Single substitutions in a nanobody designed against a LytR/AlgR family response regulator

The target is a LytR/AlgR family response regulator transcription factor from Saccharicrinis fermentans, possibly just one domain of the protein.

Target sequence: MNTEKVLLKNETCIKQVRYSDITHISICGDCSTFMLNDTSSFSLSKSLNEISKKLPDYFIRVNRNYIINSEHIQEFRYKSRKITLEGNITFTVSHRNLKLVKDTLSAISFNL

The binder is a nanobody (VHH), numbered sequentially along its chain rather than by an antibody scheme.

Starting binder sequence: EVQLVESGGGLVQAGGSLRLSCVASGIILKEKLLAWYRQPPGNERDWVATIYRDRLVYADSVKGRFTVSRDNAKNTLYLQMNSLEPEDTATYYCWDQSQQIWGQGTLVTVSS

Here is the predicted structure of the unmutated complex.
């Protein structure tokens, strides 16, 4: 289990979280929201591009709205373009991004 | 502003070698997931290779002939291409997963 930690900071709060506790990150207006395993969230005023620069690359950009933690992926169905995370959270990969997301996940996964 | 710039393409005879470079600015490549893609004339972009941390993954068509490496001091990704075949003729692109950006590409032409 990855035990590395990150400090999340906004105008009112600093919160230390483990990377393994983050399931996904989404756009929320002009903010970005980190969603955690315990269903709590933390919002900060940075773009997903800015956030991506600082995250480990197993956090995968699936479209302009979402970054997902690939270590939480349970299933990726290619025909429906659906990624399901632990906790039954589902994302649709755009047609444009499908090949890149497949290539990326294949490269970081252990294939037999 | 994040940019990737490929170089090193050119005309080479079958059986020859080339080394491509991809220089990054505005982002540090260390520990980033980076990939080489190629687009043969009149075809879609095909995955060539990915480097992720200390893992190197190659398309079957290039295994044993191509080698990816990274020079962190120069912030540069390399693709060493040996035993080139006419089928390797393509525009080669580097891609950064975290920022979802491509370089402008460098043309490799392999003559028979």
């Amino acid at each position: 289990m990855n035990t590395e930690k990150v400090l999340l900071k906004n105008e009112t709060c600093i919160k230390q979280v483990r990377y393994s506790d983050i399931t996904h990150i989404s756009i929320c207006g002009d903010c970005s929201t980190f969603m955690l395993n315990d269903t709590s969230s933390f919002s900060l005023s940075k773009s997903l591009n800015e956030i991506s620069k600082k995250l480990p690359d197993y956090f995968i950009r699936v479209n302009r709205n979402y970054i997902i933690n690939s270590e939480h992926i349970q299933e990726f169905r290619y025909k429906s373009r659906k990624i399901t995370l632990e906790g039954n959270i589902t994302f649709t990969v755009s047609h444009r991004n499908l090949k890149l997301v497949k290539d990326t996940l294949s490269a970081i996964s252990f294939n037999l | 502003e994040v940019q990737l710039v490929e170089s090193g393409g050119g005309l080479v005879q079958a059986g020859g070698s080339l080394r491509l470079s991809c220089v990054a600015s505005g982002i540090i490549l260390k520990e980033k997931l980076l990939a080489w893609y190629r687009q043969p004339p009149g075809n879609e972009r095909d995955w060539v290779a990915t480097i992720y941390r200390d893992r190197l993954v190659y398309a079957d068509s290039v295994k044993g002939r191509f080698t990816v490496s990274r020079d962190n001091a120069k912030n540069t990704l390399y693709l060493q291409m040996n035993s080139l075949e006419p089928e390797d003729t393509a525009t080669y692109y580097c891609w950064d997963q975290s920022q979802q950006i491509w370089g402008q590409g460098t043309l490799v032409t392999v003559s028979s």

The site spans two helical stretches of the target, one carrying Asn49, Ser52 and Lys53 and the other Leu100, Asp103, Thr104, Ala107 and Ile108. It also takes in the loop at Asp57 and the strand containing Ile60 and Arg61. All structures and changes in binding described here are computed predictions, not measurements. Each mutant is made from and compared with the running best, initially the starting design.

Y52L, in CDR2, is predicted to bind far worse. The original tyrosine lies against target Asp57 and Ile108, and with leucine the binder has no reliable placement on the target. Leucine may fit poorly where a flat ring lies between a charged and a nonpolar neighbor.

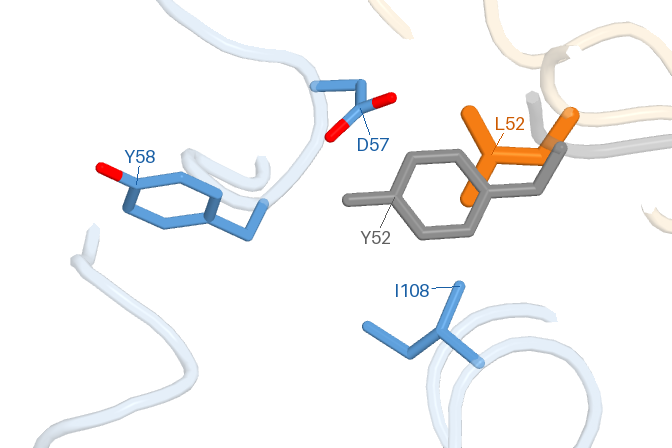
Y52L near target Asp57, Tyr58 and Ile108, with the old side chain in gray, the new one in orange and target residues in blue. Each close-up shows one of several predicted models, with close polar atoms joined by dashes; the text counts only contacts that most of the models share.

With Q97D, in CDR3, predicted affinity falls sharply. The glutamine rests on target Ile60, whereas the aspartate yields no credible complex. A negative charge beside this hydrophobic side chain is probably costly to remove from water.

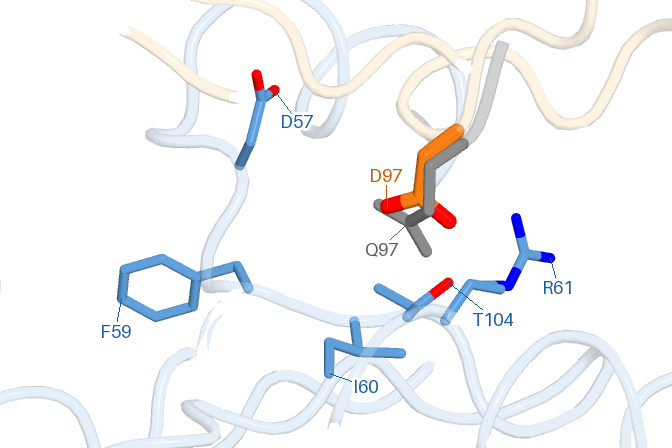
Q97D with target Asp57, Ile60 and Arg61.

Q97Y is predicted to be strongly deleterious. Tyrosine could in principle cover target Ile60 as glutamine does, but the binding mode becomes uncertain. Together with the aspartate result, this suggests a position that tolerates neither negative charge nor a bulky ring.

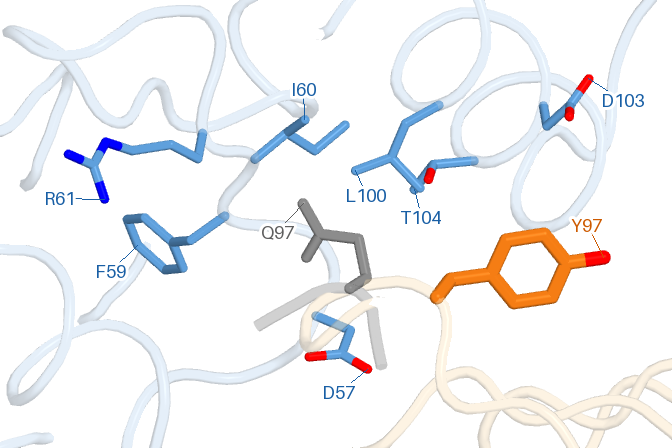
Q97Y with target Ile60, Arg61, Leu100 and Thr104.

L33I, in CDR1, is predicted to destabilize the complex. Like leucine, isoleucine touches target Asp57 and Thr104 and hydrogen bonds to Asp57 through its backbone, and it also reaches Ala107 and Ile108. However, the binder shifts, and despite some new contacts elsewhere, its Tyr37 loses hold of target Leu100 and Asp103. Branching close to the backbone may be the cause.

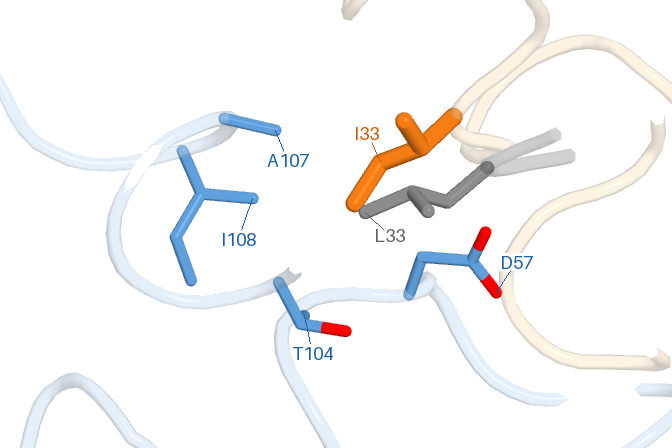
L33I with target Asp57, Thr104, Ala107 and Ile108.

K32A, in CDR1, is predicted to bind much worse. The lysine forms a salt bridge with target Asp57 and hydrogen bonds to the backbone of target Ser52 and Lys53. Alanine has neither the reach nor the amino group for these interactions, which likely explains why no well-defined complex emerges.

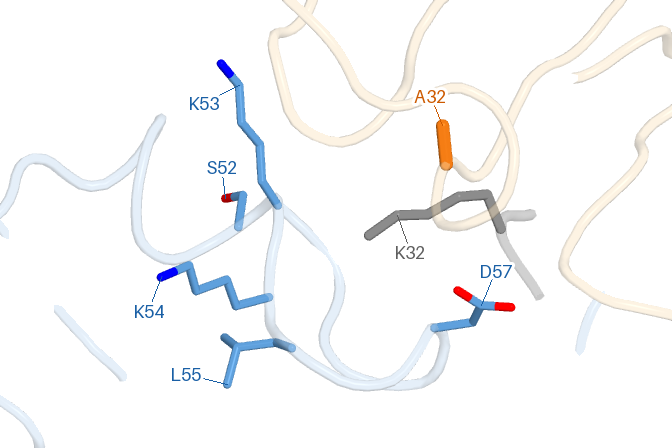
K32A with target Ser52, Lys53 and Asp57.

For S98D, in CDR3, the predicted loss of affinity is large. The serine sits against target Ser52 and bonds to it through its own backbone, while the mutant cannot be placed with confidence. Aspartate may be too large here, and its charge could be repelled by target Asp57 nearby.

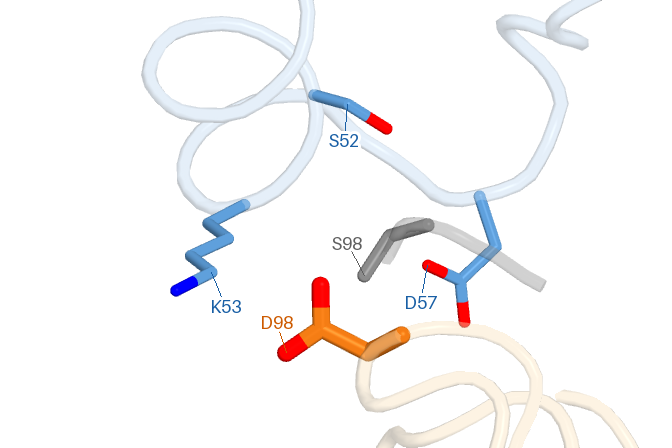
S98D with target Ser52, Lys53 and Asp57.

L33V is predicted to be deleterious. Valine keeps the contacts with target Asp57 but no longer reaches Thr104, and binder Lys32, Tyr52 and Ser98 each lose an interaction. Valine and isoleucine both branch at the beta carbon, so leucine's shape seems to matter beyond its hydrophobicity.

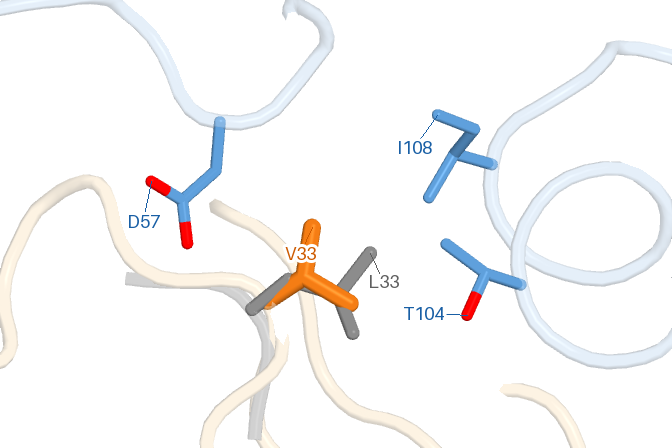
L33V with target Asp57, Thr104 and Ile108.

V57P, in CDR2, is predicted to be neutral. Proline contacts target Ala107 as valine does, and binder Gln97 gains a hydrogen bond to the backbone of target Arg61. Either small nonpolar side chain appears adequate, and the starting design remains the running best.

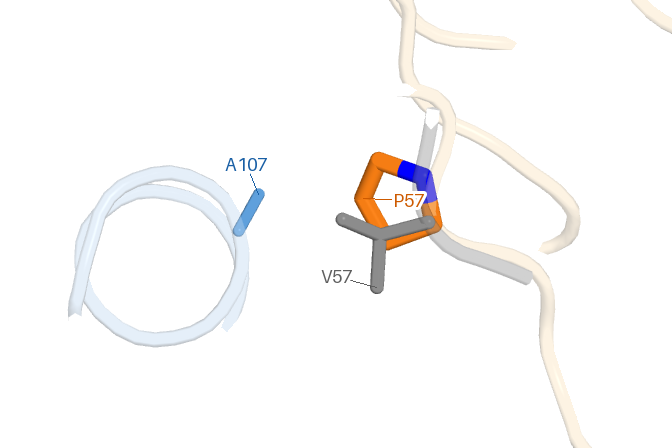
V57P beside target Ala107.

With E31N, in CDR1, predicted affinity rises. Both side chains only graze target Asp57, and the differences lie elsewhere. Binder Gly26 gains a backbone hydrogen bond to target Lys53, binder Lys32 settles against that same lysine, and binder Arg53 takes over the salt bridge to Asp57 from Lys32. Binder Leu33 loses contact with Asp57. Removing a negative charge near the aspartate may favor this rearrangement. E31N is carried forward.

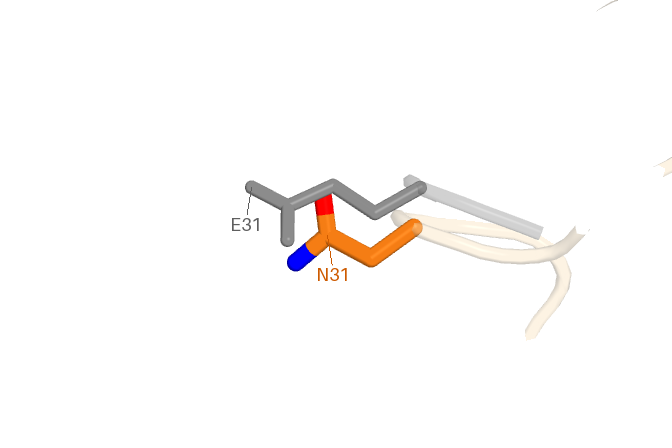
E31N, with no target residue close enough to be drawn.

R53K, in CDR2, is predicted to bind worse. Arginine engages target Asp57 through a salt bridge and a backbone hydrogen bond, but lysine makes no consistent contact. Binder Lys32 and Leu33 return to Asp57, while Gly26 and Lys32 let go of target Lys53. Much of the previous rearrangement is thus undone, so positive charge alone appears insufficient here.

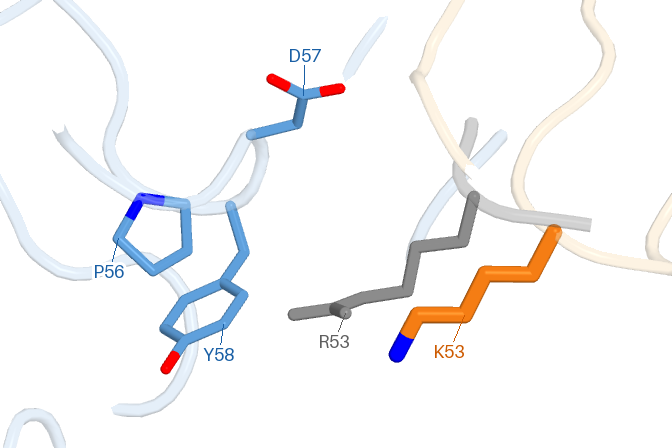
R53K with target Pro56, Asp57 and Tyr58.

N31P is predicted to destabilize the complex severely. Proline, like asparagine, scarcely meets the target, yet binder Gly26 and Lys32 lose their contacts with target Lys53. Its constrained backbone probably distorts CDR1, illustrating how a residue with little direct contact can matter by positioning its neighbors.

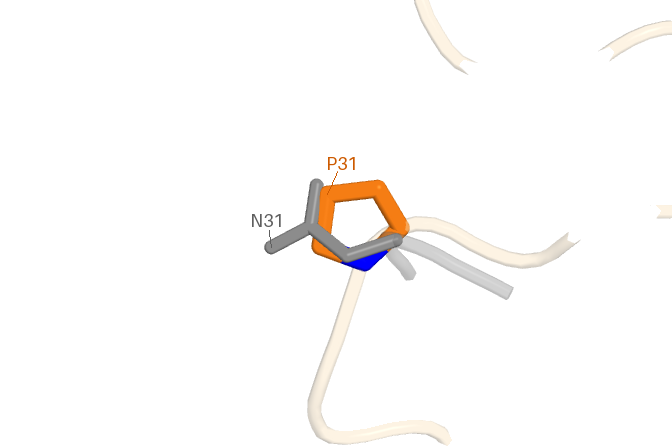
N31P, with no target residue near enough to be shown.

Q97N is predicted to be beneficial. In the running best, the glutamine touches target Ile60 and hydrogen bonds to the backbone of Arg61. Asparagine retains that bond and lies against Arg61 instead. New hydrogen bonds join the backbone of binder Ser98 to target Arg61, binder Gln99 to target Ser52, and the backbone of binder Arg45 to target Lys99. The shorter amide may let CDR3 sit closer to the strand, without the charge of the similarly sized aspartate. The running best becomes E31N/Q97N.

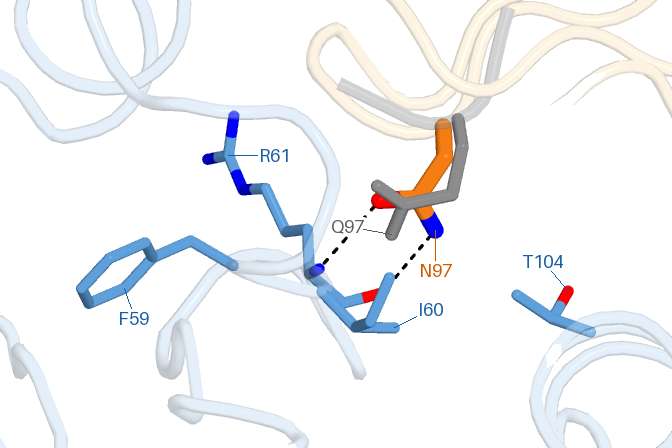
Q97N with target Phe59, Ile60, Arg61 and Thr104.

For L33W, predicted affinity drops steeply. Leucine at this stage contacts only target Thr104, and tryptophan leaves the binder without a dependable orientation. The indole is presumably too large for the space beside the helix, which leucine seems to fit better than any replacement tried.

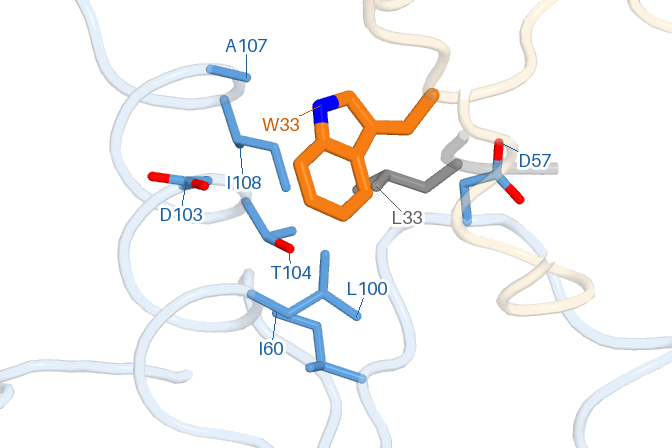
L33W with target Asp57, Ile60, Thr104 and Ile108.

S98Y is predicted to bind far worse. Tyrosine preserves the backbone bond to target Ser52 and adds a hydrogen bond to the backbone of Asp57, but gives up serine's packing on Ser52 and its bond to Arg61. The binder moves, losing contacts with target Lys53 and Lys99. As with aspartate, the likely problem is limited room.

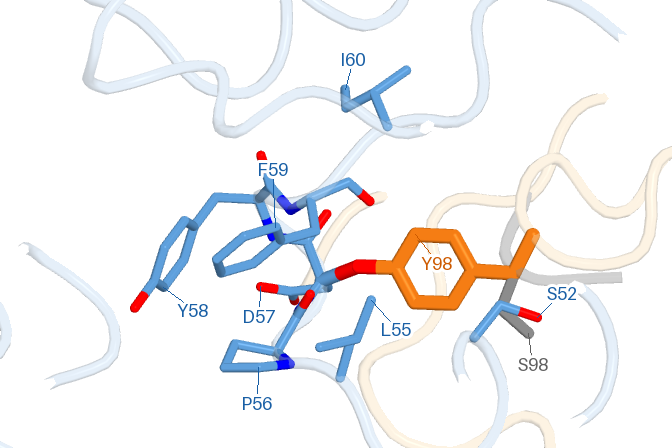
S98Y with target Ser52, Asp57, Phe59 and Ile60.

R55W, in CDR2, is predicted to be highly deleterious. The arginine hydrogen bonds to the backbone of target Ile108 at the end of the helix, and the mutant has no convincing bound arrangement. A flexible, positive side chain suits the exposed carbonyls at a helix end, which a rigid indole probably cannot satisfy as well.

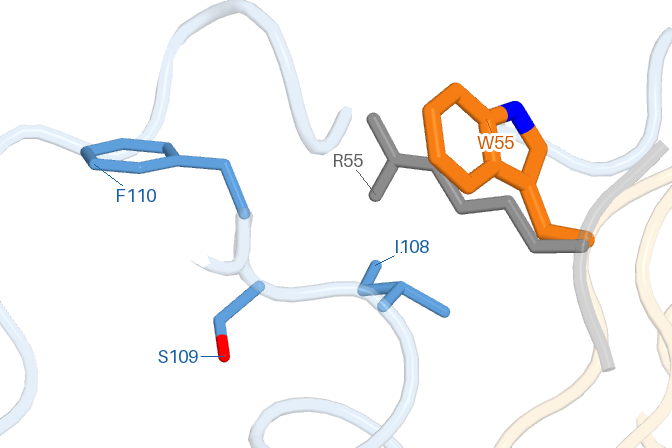
R55W laid onto the earlier design's pose, with target Ile108, Ser109 and Phe110.

R53S is predicted to stabilize the complex. In the current design, arginine lies on target Tyr58 and forms its salt bridge with Glu71, bonding to Asp57 through its backbone. Serine keeps the backbone bond and adds a side-chain hydrogen bond to Asp57. A short hydroxyl anchored on the aspartate seems to be worth more than the lost salt bridge, and it provides a contact that lysine did not. E31N/R53S/Q97N becomes the running best.

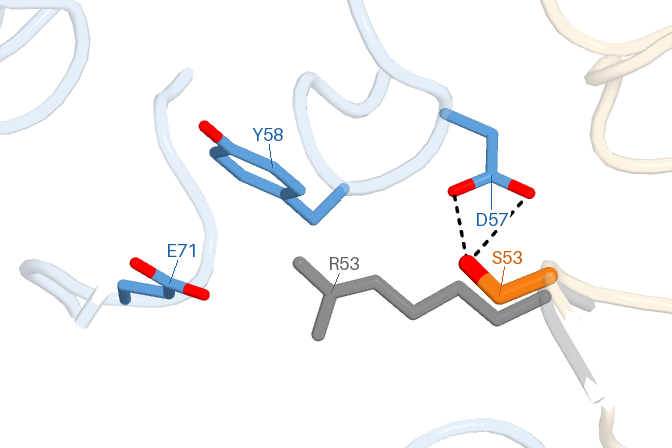
R53S with target Asp57, Tyr58 and Glu71.

With S53Y, predicted affinity falls a long way. Serine's hydrogen bonds to target Asp57 give way to a complex with no settled geometry. Tyrosine also has a hydroxyl, but probably holds it too far from the backbone to make the same interaction.

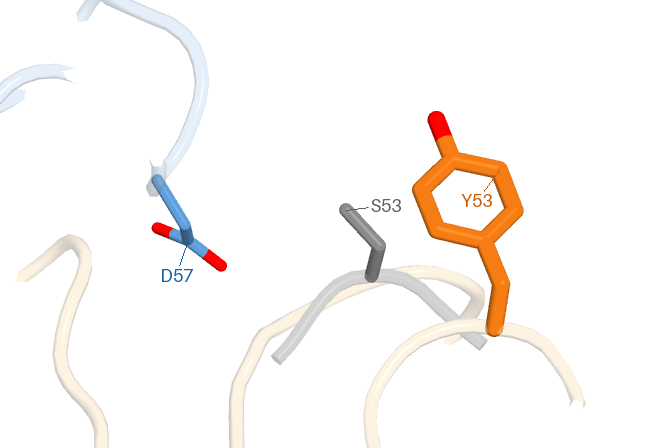
S53Y beside target Asp57.

T50V, in CDR2, is predicted to bind much worse. Both side chains contact target Ala107, but binder Tyr37 loses its hydrogen bond to target Asp103, and binder Gln99 its packing on target Asn49. Binder Asp46 gains a salt bridge to target Lys99 while coming close to the like charge of Asp103. The threonine hydroxyl may help organize this face of the binder, although the local contact does not explain so large an effect.

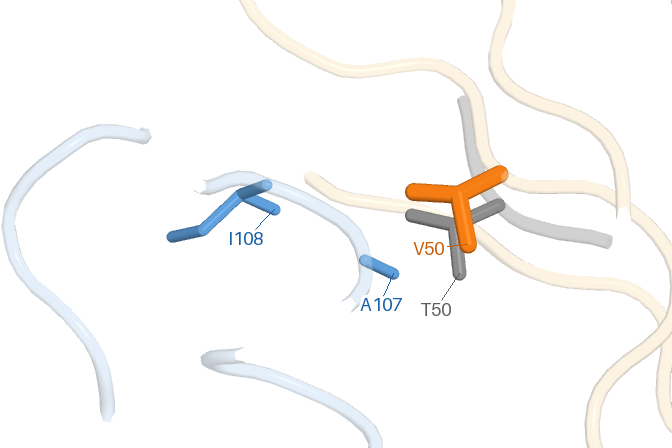
T50V with target Ala107 and Ile108.

Y52S is predicted to leave affinity about the same, and is not kept. Tyrosine contacts target Asp57, Tyr58 and Ile108, whereas serine only brushes Asp57, and binder Arg55 now leans on Ile108. The ring is therefore dispensable in this design. The earlier loss with leucine may reflect an awkward shape or the different sequence background.

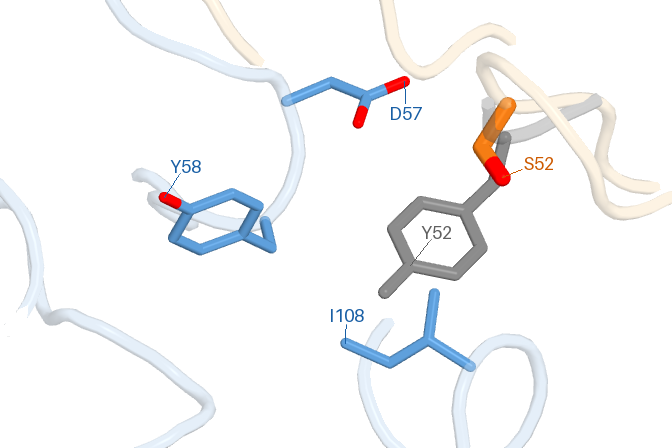
Y52S with target Asp57, Tyr58 and Ile108.

The best design overall is E31N/R53S/Q97N, which is predicted to bind far better than the starting nanobody.

Final binder sequence: EVQLVESGGGLVQAGGSLRLSCVASGIILKNKLLAWYRQPPGNERDWVATIYSDRLVYADSVKGRFTVSRDNAKNTLYLQMNSLEPEDTATYYCWDNSQQIWGQGTLVTVSS

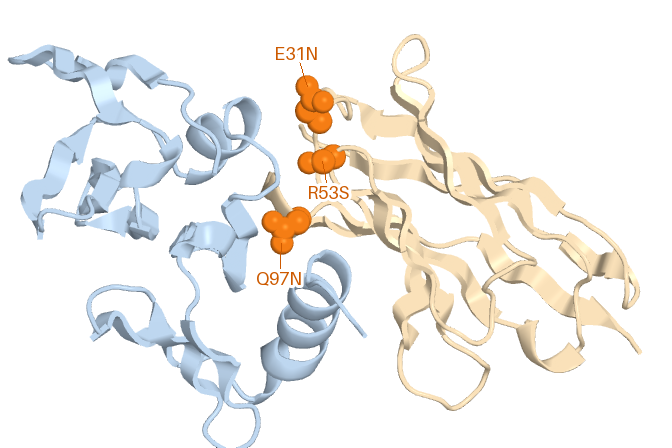
The final complex, with the target in pale blue, the binder in pale orange and the side chains that differ from the start as orange spheres.

For this target, the predictions favor short, neutral polar side chains at close-fitting positions: binder Ser53 against target Asp57, binder Asn97 against target Arg61, and binder Ser98 against target Ser52 and Arg61. They favor long, positive side chains where target backbone is exposed, with binder Lys32 at target Lys53 and binder Arg55 at target Ile108. Asparagine is preferred at binder position 31, apparently for its effect on neighboring residues.

Along the target helix from Leu100 to Ala107, the preferred models keep binder Leu33 on Thr104 and binder Thr50 on Ala107. Binder Tyr37, Trp47, Trp95 and Trp102 supply aromatic packing there, though none was varied. Binder position 57 accepts valine or proline, and position 52 accepts tyrosine or, in the final background, serine. The predictions argue against acidic residues at binder positions 31, 97 and 98, large aromatics at 33, 53, 55, 97 and 98, and proline at 31. They also disfavor shortening Lys32 to alanine, placing leucine at 52, and the seemingly conservative changes L33I, L33V, T50V and R53K.